Substitutions in a minibinder against a Sphingomonas S4 domain protein

The target is an RNA-binding S4 domain-containing protein from Sphingomonas.

Target sequence: MATEAGGPAGGAGPSQRLDRFLWFVRLVKTRSLAQTIAEAGRLRIDGRVVDRAHAPVRPGNVLTFALDGRVRVIRVEALPARRGPALEARKCYADLSPPPLKTTCSNGEDVDAPGREP

Starting binder sequence: GFREFMRMKKAEVRSERDFQRAFDEMWDYANRTIRELRRSGLVSPEEIARIDEEYDRELEEFIREWDRAQ

The two are predicted to dock like this:
């Protein structure tokens, strides 16, 4: 009972493991990569660096991390109960990431960019 | 191995709570196994990546099976 009073809790309401959240919402492709990112010591939750895969994530948190050479910034909107379809996963966060620096605009054209596939 | 572990845990699932518990145990089992393989140095990184991807596929299928049974 005393341990359930919520007094020592780091925040209010339910939370989900960081590594599971990242994988459930399809921000990372593999469970192993999610663990690696969460433990690398370079992911921030609300500006604070975390280094444990089971760090708690809650709605309203802003996650900042690097993936595939890009900075990702997302705000958690909801905690998914399972890894659902991509469309449903996208409802669980708001993507605040900066756009890639490489765009296809500029003087004349982004010349000779035939290999510019997604 | 992991498939046998999954089979045992799936047999215990009768509710949403059971599903969540089984999934967490499979998740942690897979992560421990991959960590041990990496630490051992006995299996190439390429093979470990293949095994890791197979574990992810099996976990996704478990989710789909549960979703269909709902």
């Amino acid at each position: 009972m005393a341990t359930e009073a919520g007094g020592p809790a780091g925040g209010a309401g339910p939370s989900q493991r960081l590594d599971r959240f990242l994988w459930f919402v399809r921000l990372v492709k593999t469970r192993s990569l999610a663990q690696t990112i969460a433990e690398a010591g370079r992911l921030r939750i609300d500006g604070r660096v975390v280094d444990r895969a089971h760090a708690p994530v809650r709605p309203g948190n802003v996650l900042t991390f690097a993936l595939d050479g890009r900075v990702r910034v997302i705000r958690v909107e909801a905690l998914p109960a399972r890894r659902g379809p991509a469309l449903e996963a996208r409802k669980c966060y708001a993507d605040l990431s900066p756009p890639p620096l490489k765009t296809t605009c500029s003087n004349g054209e982004d010349v000779d960019a035939p290999g510019r596939e997604p | 191995g992991f498939r046998e572990f999954m089979r045992m845990k799936k047999a215990e699932v009768r509710s949403e709570r059971d599903f969540q518990r089984a999934f967490d145990e499979m998740w942690d089992y897979a992560n421990r196994t991959i960590r041990e393989l990496r630490r051992s140095g006995l299996v190439s990184p390429e093979e470990i990546a293949r095994i890791d991807e197979e574990y992810d596929r099996e976990l996704e299928e478990f989710i789909r099976e549960w979703d269909r049974a709902q």

All structures and binding outcomes described here are computed predictions, not measurements.

The first variant, D24->Q/D28->I/I63->V, is predicted to diminish binding greatly. In the starting binder, D24 and D28 on helix 2 form salt bridges with target R20 and R17, while I63 on helix 3 rests against target W23 and R83. The variant has no reliable pose, plausibly because neutral side chains cannot offset the charges of target R17 and R20. The starting design remains the parent.

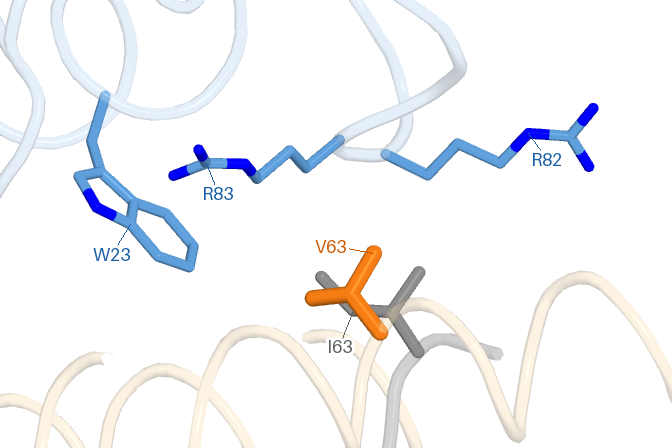
I63->V near target W23, R82 and R83, with the old side chain gray, the new one orange and target residues blue. These views use one predicted model apiece and draw its polar contacts as dashes; a bond that most other predictions lack is treated as absent in the text.

With D52->E/D56->V, predicted binding is much weaker. Both helix 3 aspartates pair with target R31; D52 also hydrogen-bonds to target S32, and D56 to the R31 backbone. The new contacts are uncertain, but valine cannot make these polar interactions, and glutamate may reach too far.

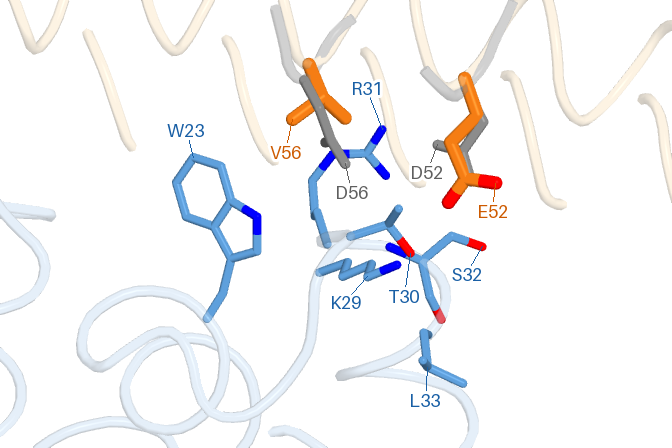
D52->E/D56->V laid onto the parent's pose, with target W23, K29, T30, R31, S32 and L33.

The calculation strongly disfavors F23->Y/I34->Q/E60->V. In the parent, F23 lies against target W23 and F24, I34 grazes target R31 and S32, and E60 pairs with target R83. Added polarity on helix 2 or the lost charge on helix 3 could explain why no dependable complex emerges.

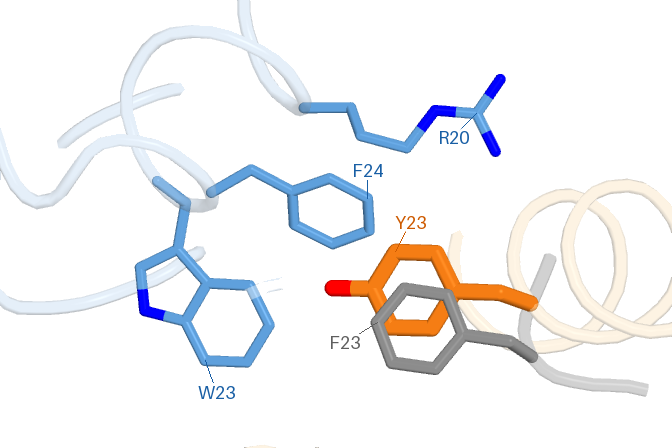
F23->Y beside target R20, W23 and F24.

Q20->R/R35->E/D52->L is also predicted to diminish binding sharply. The parent's Q20 hydrogen-bonds to the backbone of target A81, and its R35 and D52 pair with target E39 and R31. The variant cannot be placed reliably, perhaps because it brings like charges together and leaves target R31 short of an acidic partner.

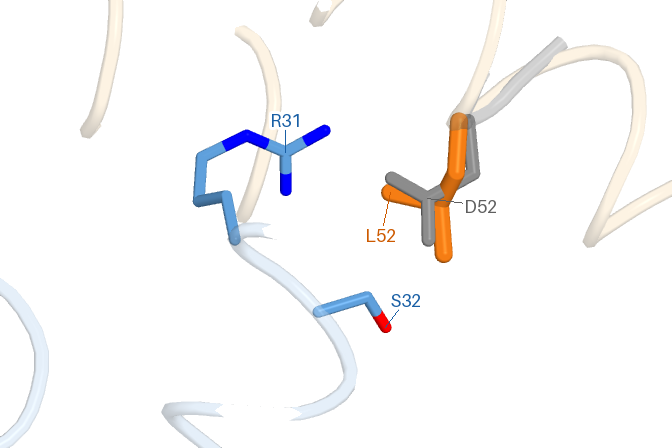
D52->L laid onto the parent's pose, with target R31 and S32.

Predicted binding is weaker for L59->Q/Q70->W. Binder L59 on helix 3 only brushes target W23 and R31, as the terminal Q70 does target R82. Such light contacts do not readily explain why the pose becomes uncertain.

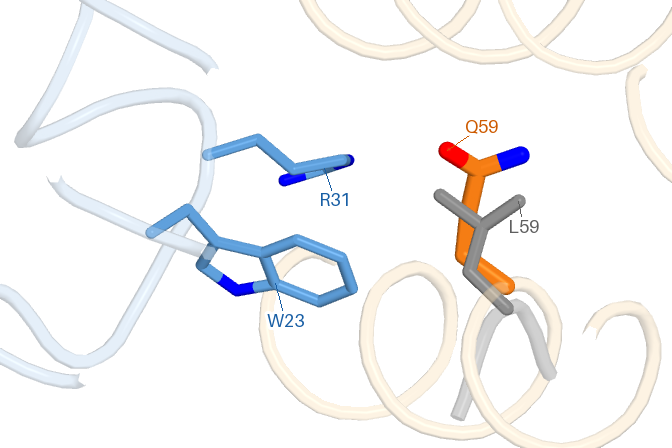
L59->Q near target W23 and R31.

W27->M/R35->K/E60->D is predicted to boost binding and becomes the parent. On helix 2, M27 still lies against target D19, R20 and R31, but gives up tryptophan's hydrogen bond to D19 and its contact with target W23. Binder K35 and D60 preserve the salt bridges to target E39 and R83. Elsewhere, binder D24 gains a salt bridge to target R17, D28 a hydrogen bond to target H54, and the Q20 backbone one to target R20. The slimmer methionine may let helix 2 settle better, though no substitution can be credited alone.

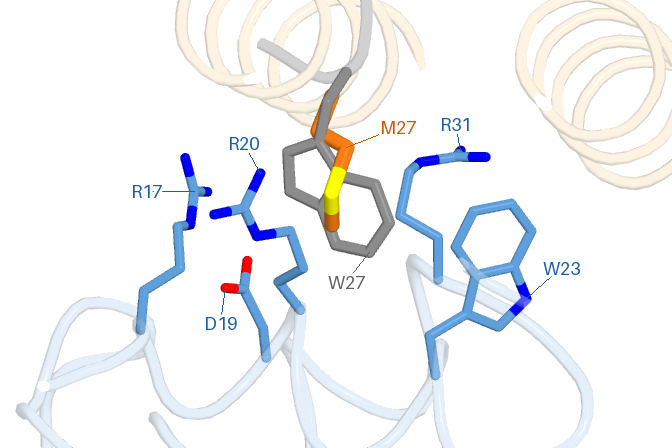
W27->M among target R17, D19, R20, W23 and R31.

M8->R/A11->R/V43->L is favored by the calculation and is carried forward. These positions, on helix 1 and in a loop, have no lasting contact with the target before or after, and binder D60 stops resting against target W23. The contacts do not explain the gain.

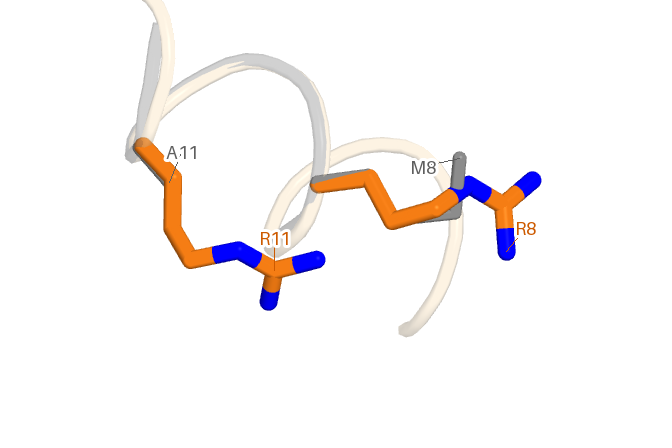
M8->R/A11->R, with the old binder laid onto the new pose and no target residue close enough to draw.

For I63->W/W66->I, both on helix 3, predicted binding is far weaker. In this parent I63 touches target F24, whereas W63 lies against target R82 instead. Position 66 makes no steady contact either way. The indole may be too bulky for isoleucine's place, or losing W66 may disturb the binder itself.

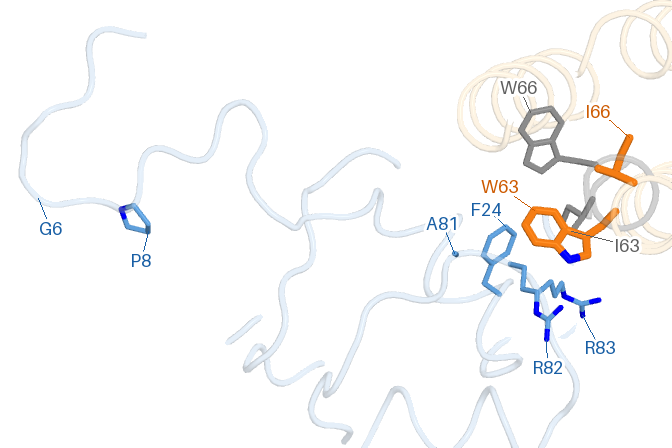
I63->W/W66->I with target G6, P8, F24, A81, R82 and R83.

L59->Y alone is predicted to diminish binding greatly. The parent's L59 now sits against target W23, and tyrosine yields no trustworthy pose. Its large, rigid ring probably fits this space poorly.

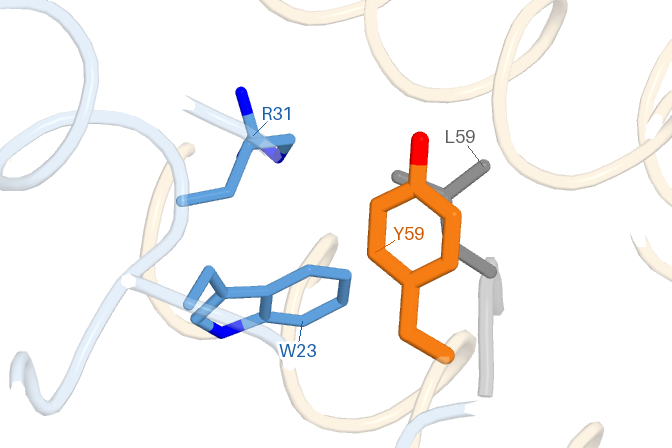
L59->Y near target W23 and R31.

M27->H/D28->H/K35->D is strongly disfavored by the calculation. Along helix 2, it replaces the methionine lying against target D19, R20 and R31, removes an acid paired with target R17, and puts a negative charge where lysine met target E39. Any of these could account for the unresolved pose.

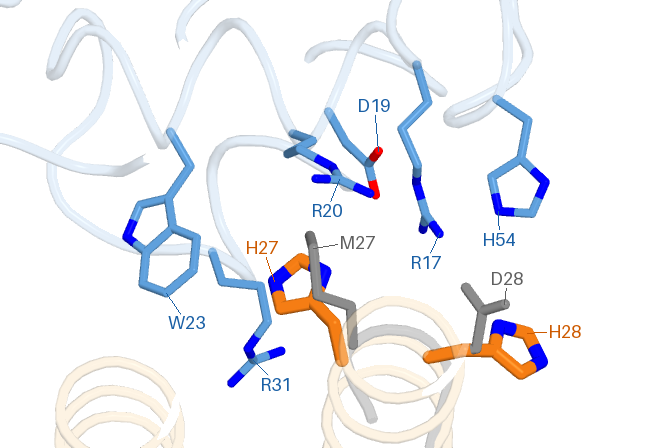
M27->H/D28->H laid onto the parent's pose, with target R17, D19, R20, W23, R31 and H54.

Predicted binding is much weaker with E16->G/D52->N/D60->L. Binder E16 has no stable target contact, but D52 and D60 pair with target R31 and R83. The variant finds no convincing pose, which may reflect the lost charges or glycine loosening helix 2.

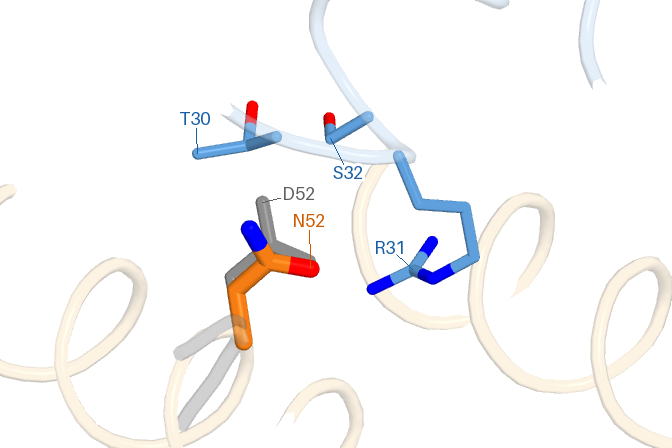
D52->N laid onto the parent's pose, with target T30, R31 and S32.

The single substitution K35->A is predicted to diminish binding sharply. Alanine has neither the reach nor the charge to pair with target E39, and binder D24 also loses its salt bridge to target R17. This suggests that the lysine helps hold helix 2 in position.

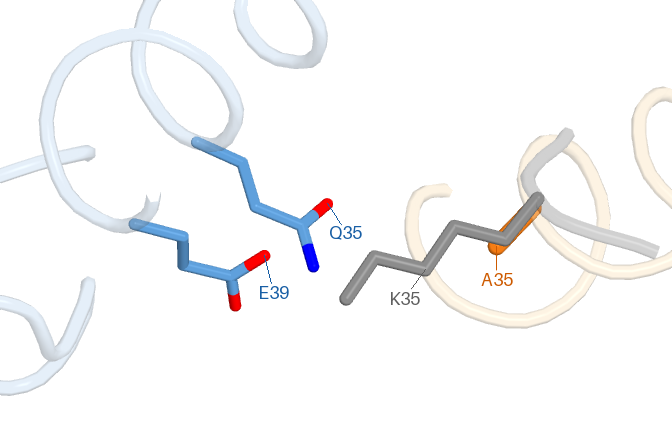
K35->A near target Q35 and E39.

With T33->S/E58->D, predicted binding is stronger, and this variant becomes the parent. Both substitutions trim a side chain while keeping its chemistry, on helices 2 and 3 respectively. Neither position steadily touches the target before or after, so the contacts offer no explanation.

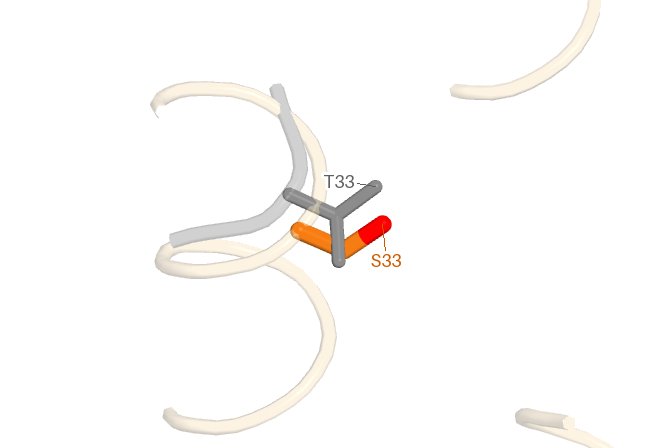
T33->S, with no target residue close enough to draw.

The calculation heavily disfavors L59->D. The parent's leucine contacts target W23, while the aspartate variant has no well-defined pose. Together with the glutamine and tyrosine variants, this suggests a need for a nonpolar side chain of moderate size.

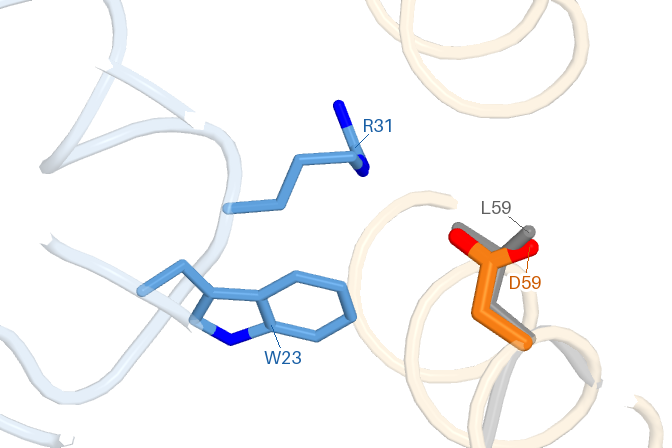
L59->D laid onto the parent's pose, with target W23 and R31.

Y55->H on helix 3 is predicted to boost binding and is kept. Either ring only skims target R31, so the effect appears indirect. Binder E16 gains a salt bridge to target R82 and binder F19 settles against the same arginine, while binder I63 leaves target F24. The smaller ring may allow the helices to shift.

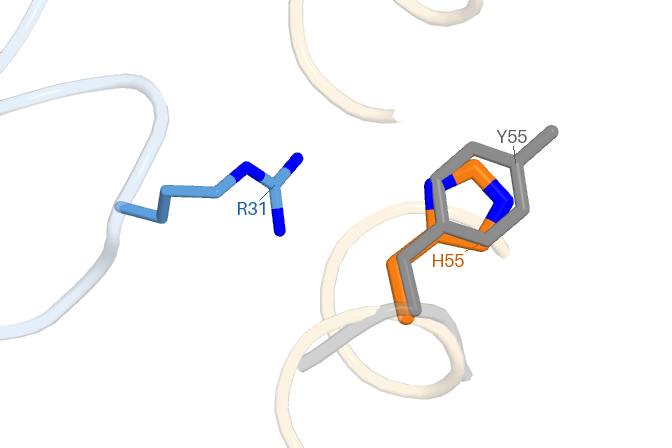
Y55->H beside target R31.

R17->A/H55->Y/D60->E gives weaker predicted binding, so the parent stays. Binder position 17 has no steady target contact either way, and position 55 still grazes target R31. E60 keeps the salt bridge to target R83 and adds contact with target W23. Binder I63 returns to target F24 as binder F19 leaves target R82. This partly reverses the shift seen with H55, making the restored tyrosine a plausible but unproven cause.

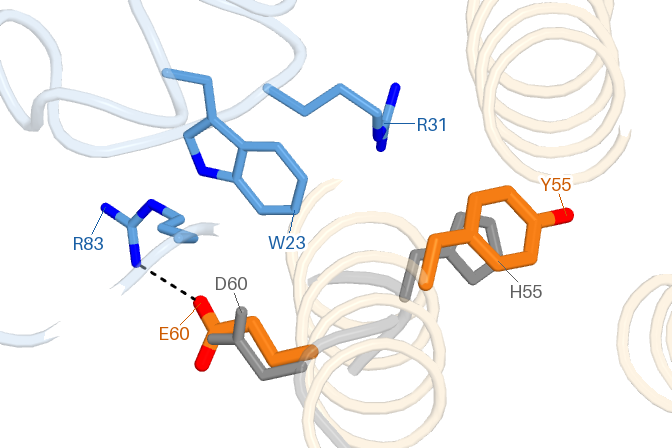
H55->Y/D60->E with target W23, R31 and R83.

Q20->V/M27->E/D56->F is predicted to diminish binding greatly. Valine cannot reproduce the side-chain hydrogen bonding of binder Q20, which engages target R20 and A81. Glutamate brings a negative charge near target D19, and phenylalanine removes an acid paired with target R31. With no reliable pose, their effects cannot be separated.

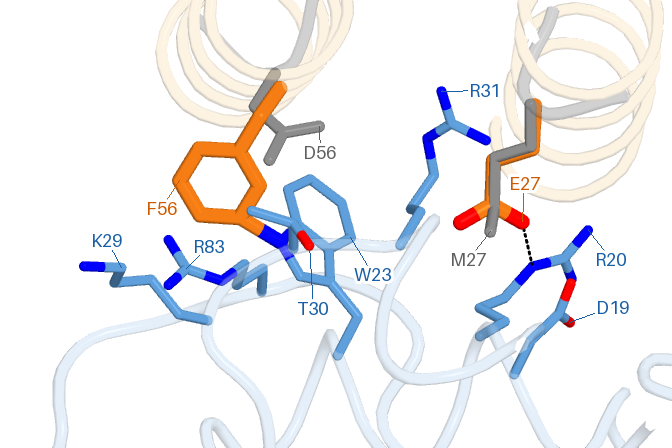
M27->E/D56->F with target D19, R20, W23, K29, T30, R31 and R83.

The best design overall carries M8->R/A11->R/W27->M/T33->S/R35->K/V43->L/Y55->H/E58->D/E60->D. Its predicted binding is far stronger than that of the starting design, and its interface is modelled with confidence.

Final binder sequence: GFREFMRRKKREVRSERDFQRAFDEMMDYANRSIKELRRSGLLSPEEIARIDEEHDRDLDEFIREWDRAQ

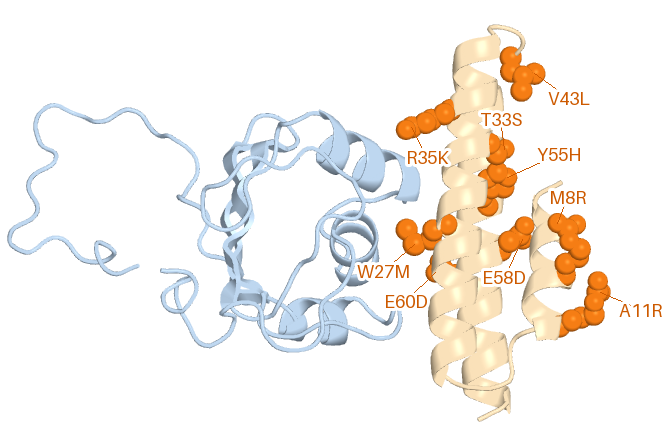
The whole final complex, with the target pale blue, the binder pale orange and side chains that differ from the start as orange spheres.

Against this arginine-rich surface, the predictions favor acidic side chains along binder helices 2 and 3. D24 meets target R17 and R20, D28 meets target R17 and H54, D52 and D56 hold target R31, D60 pairs with target R83, and E16 and D67 pair with target R82. The exception is binder position 35, where a long, positive side chain complements target E39. The amides of binder Q20 and N31 add hydrogen bonds.

Among these charges, the predictions favor nonpolar packing: binder F23 against target W23 and F24, flexible M27 and medium-sized L59 against target W23, and F19 and I63 against target R82. Histidine is preferred to tyrosine at binder position 55, at the margin of the interface. The clearest things to avoid, each tested alone, are alanine at position 35 and tyrosine or aspartate at position 59. Variants that neutralize the acids facing target arginines are also consistently disfavored, although each carries other substitutions too.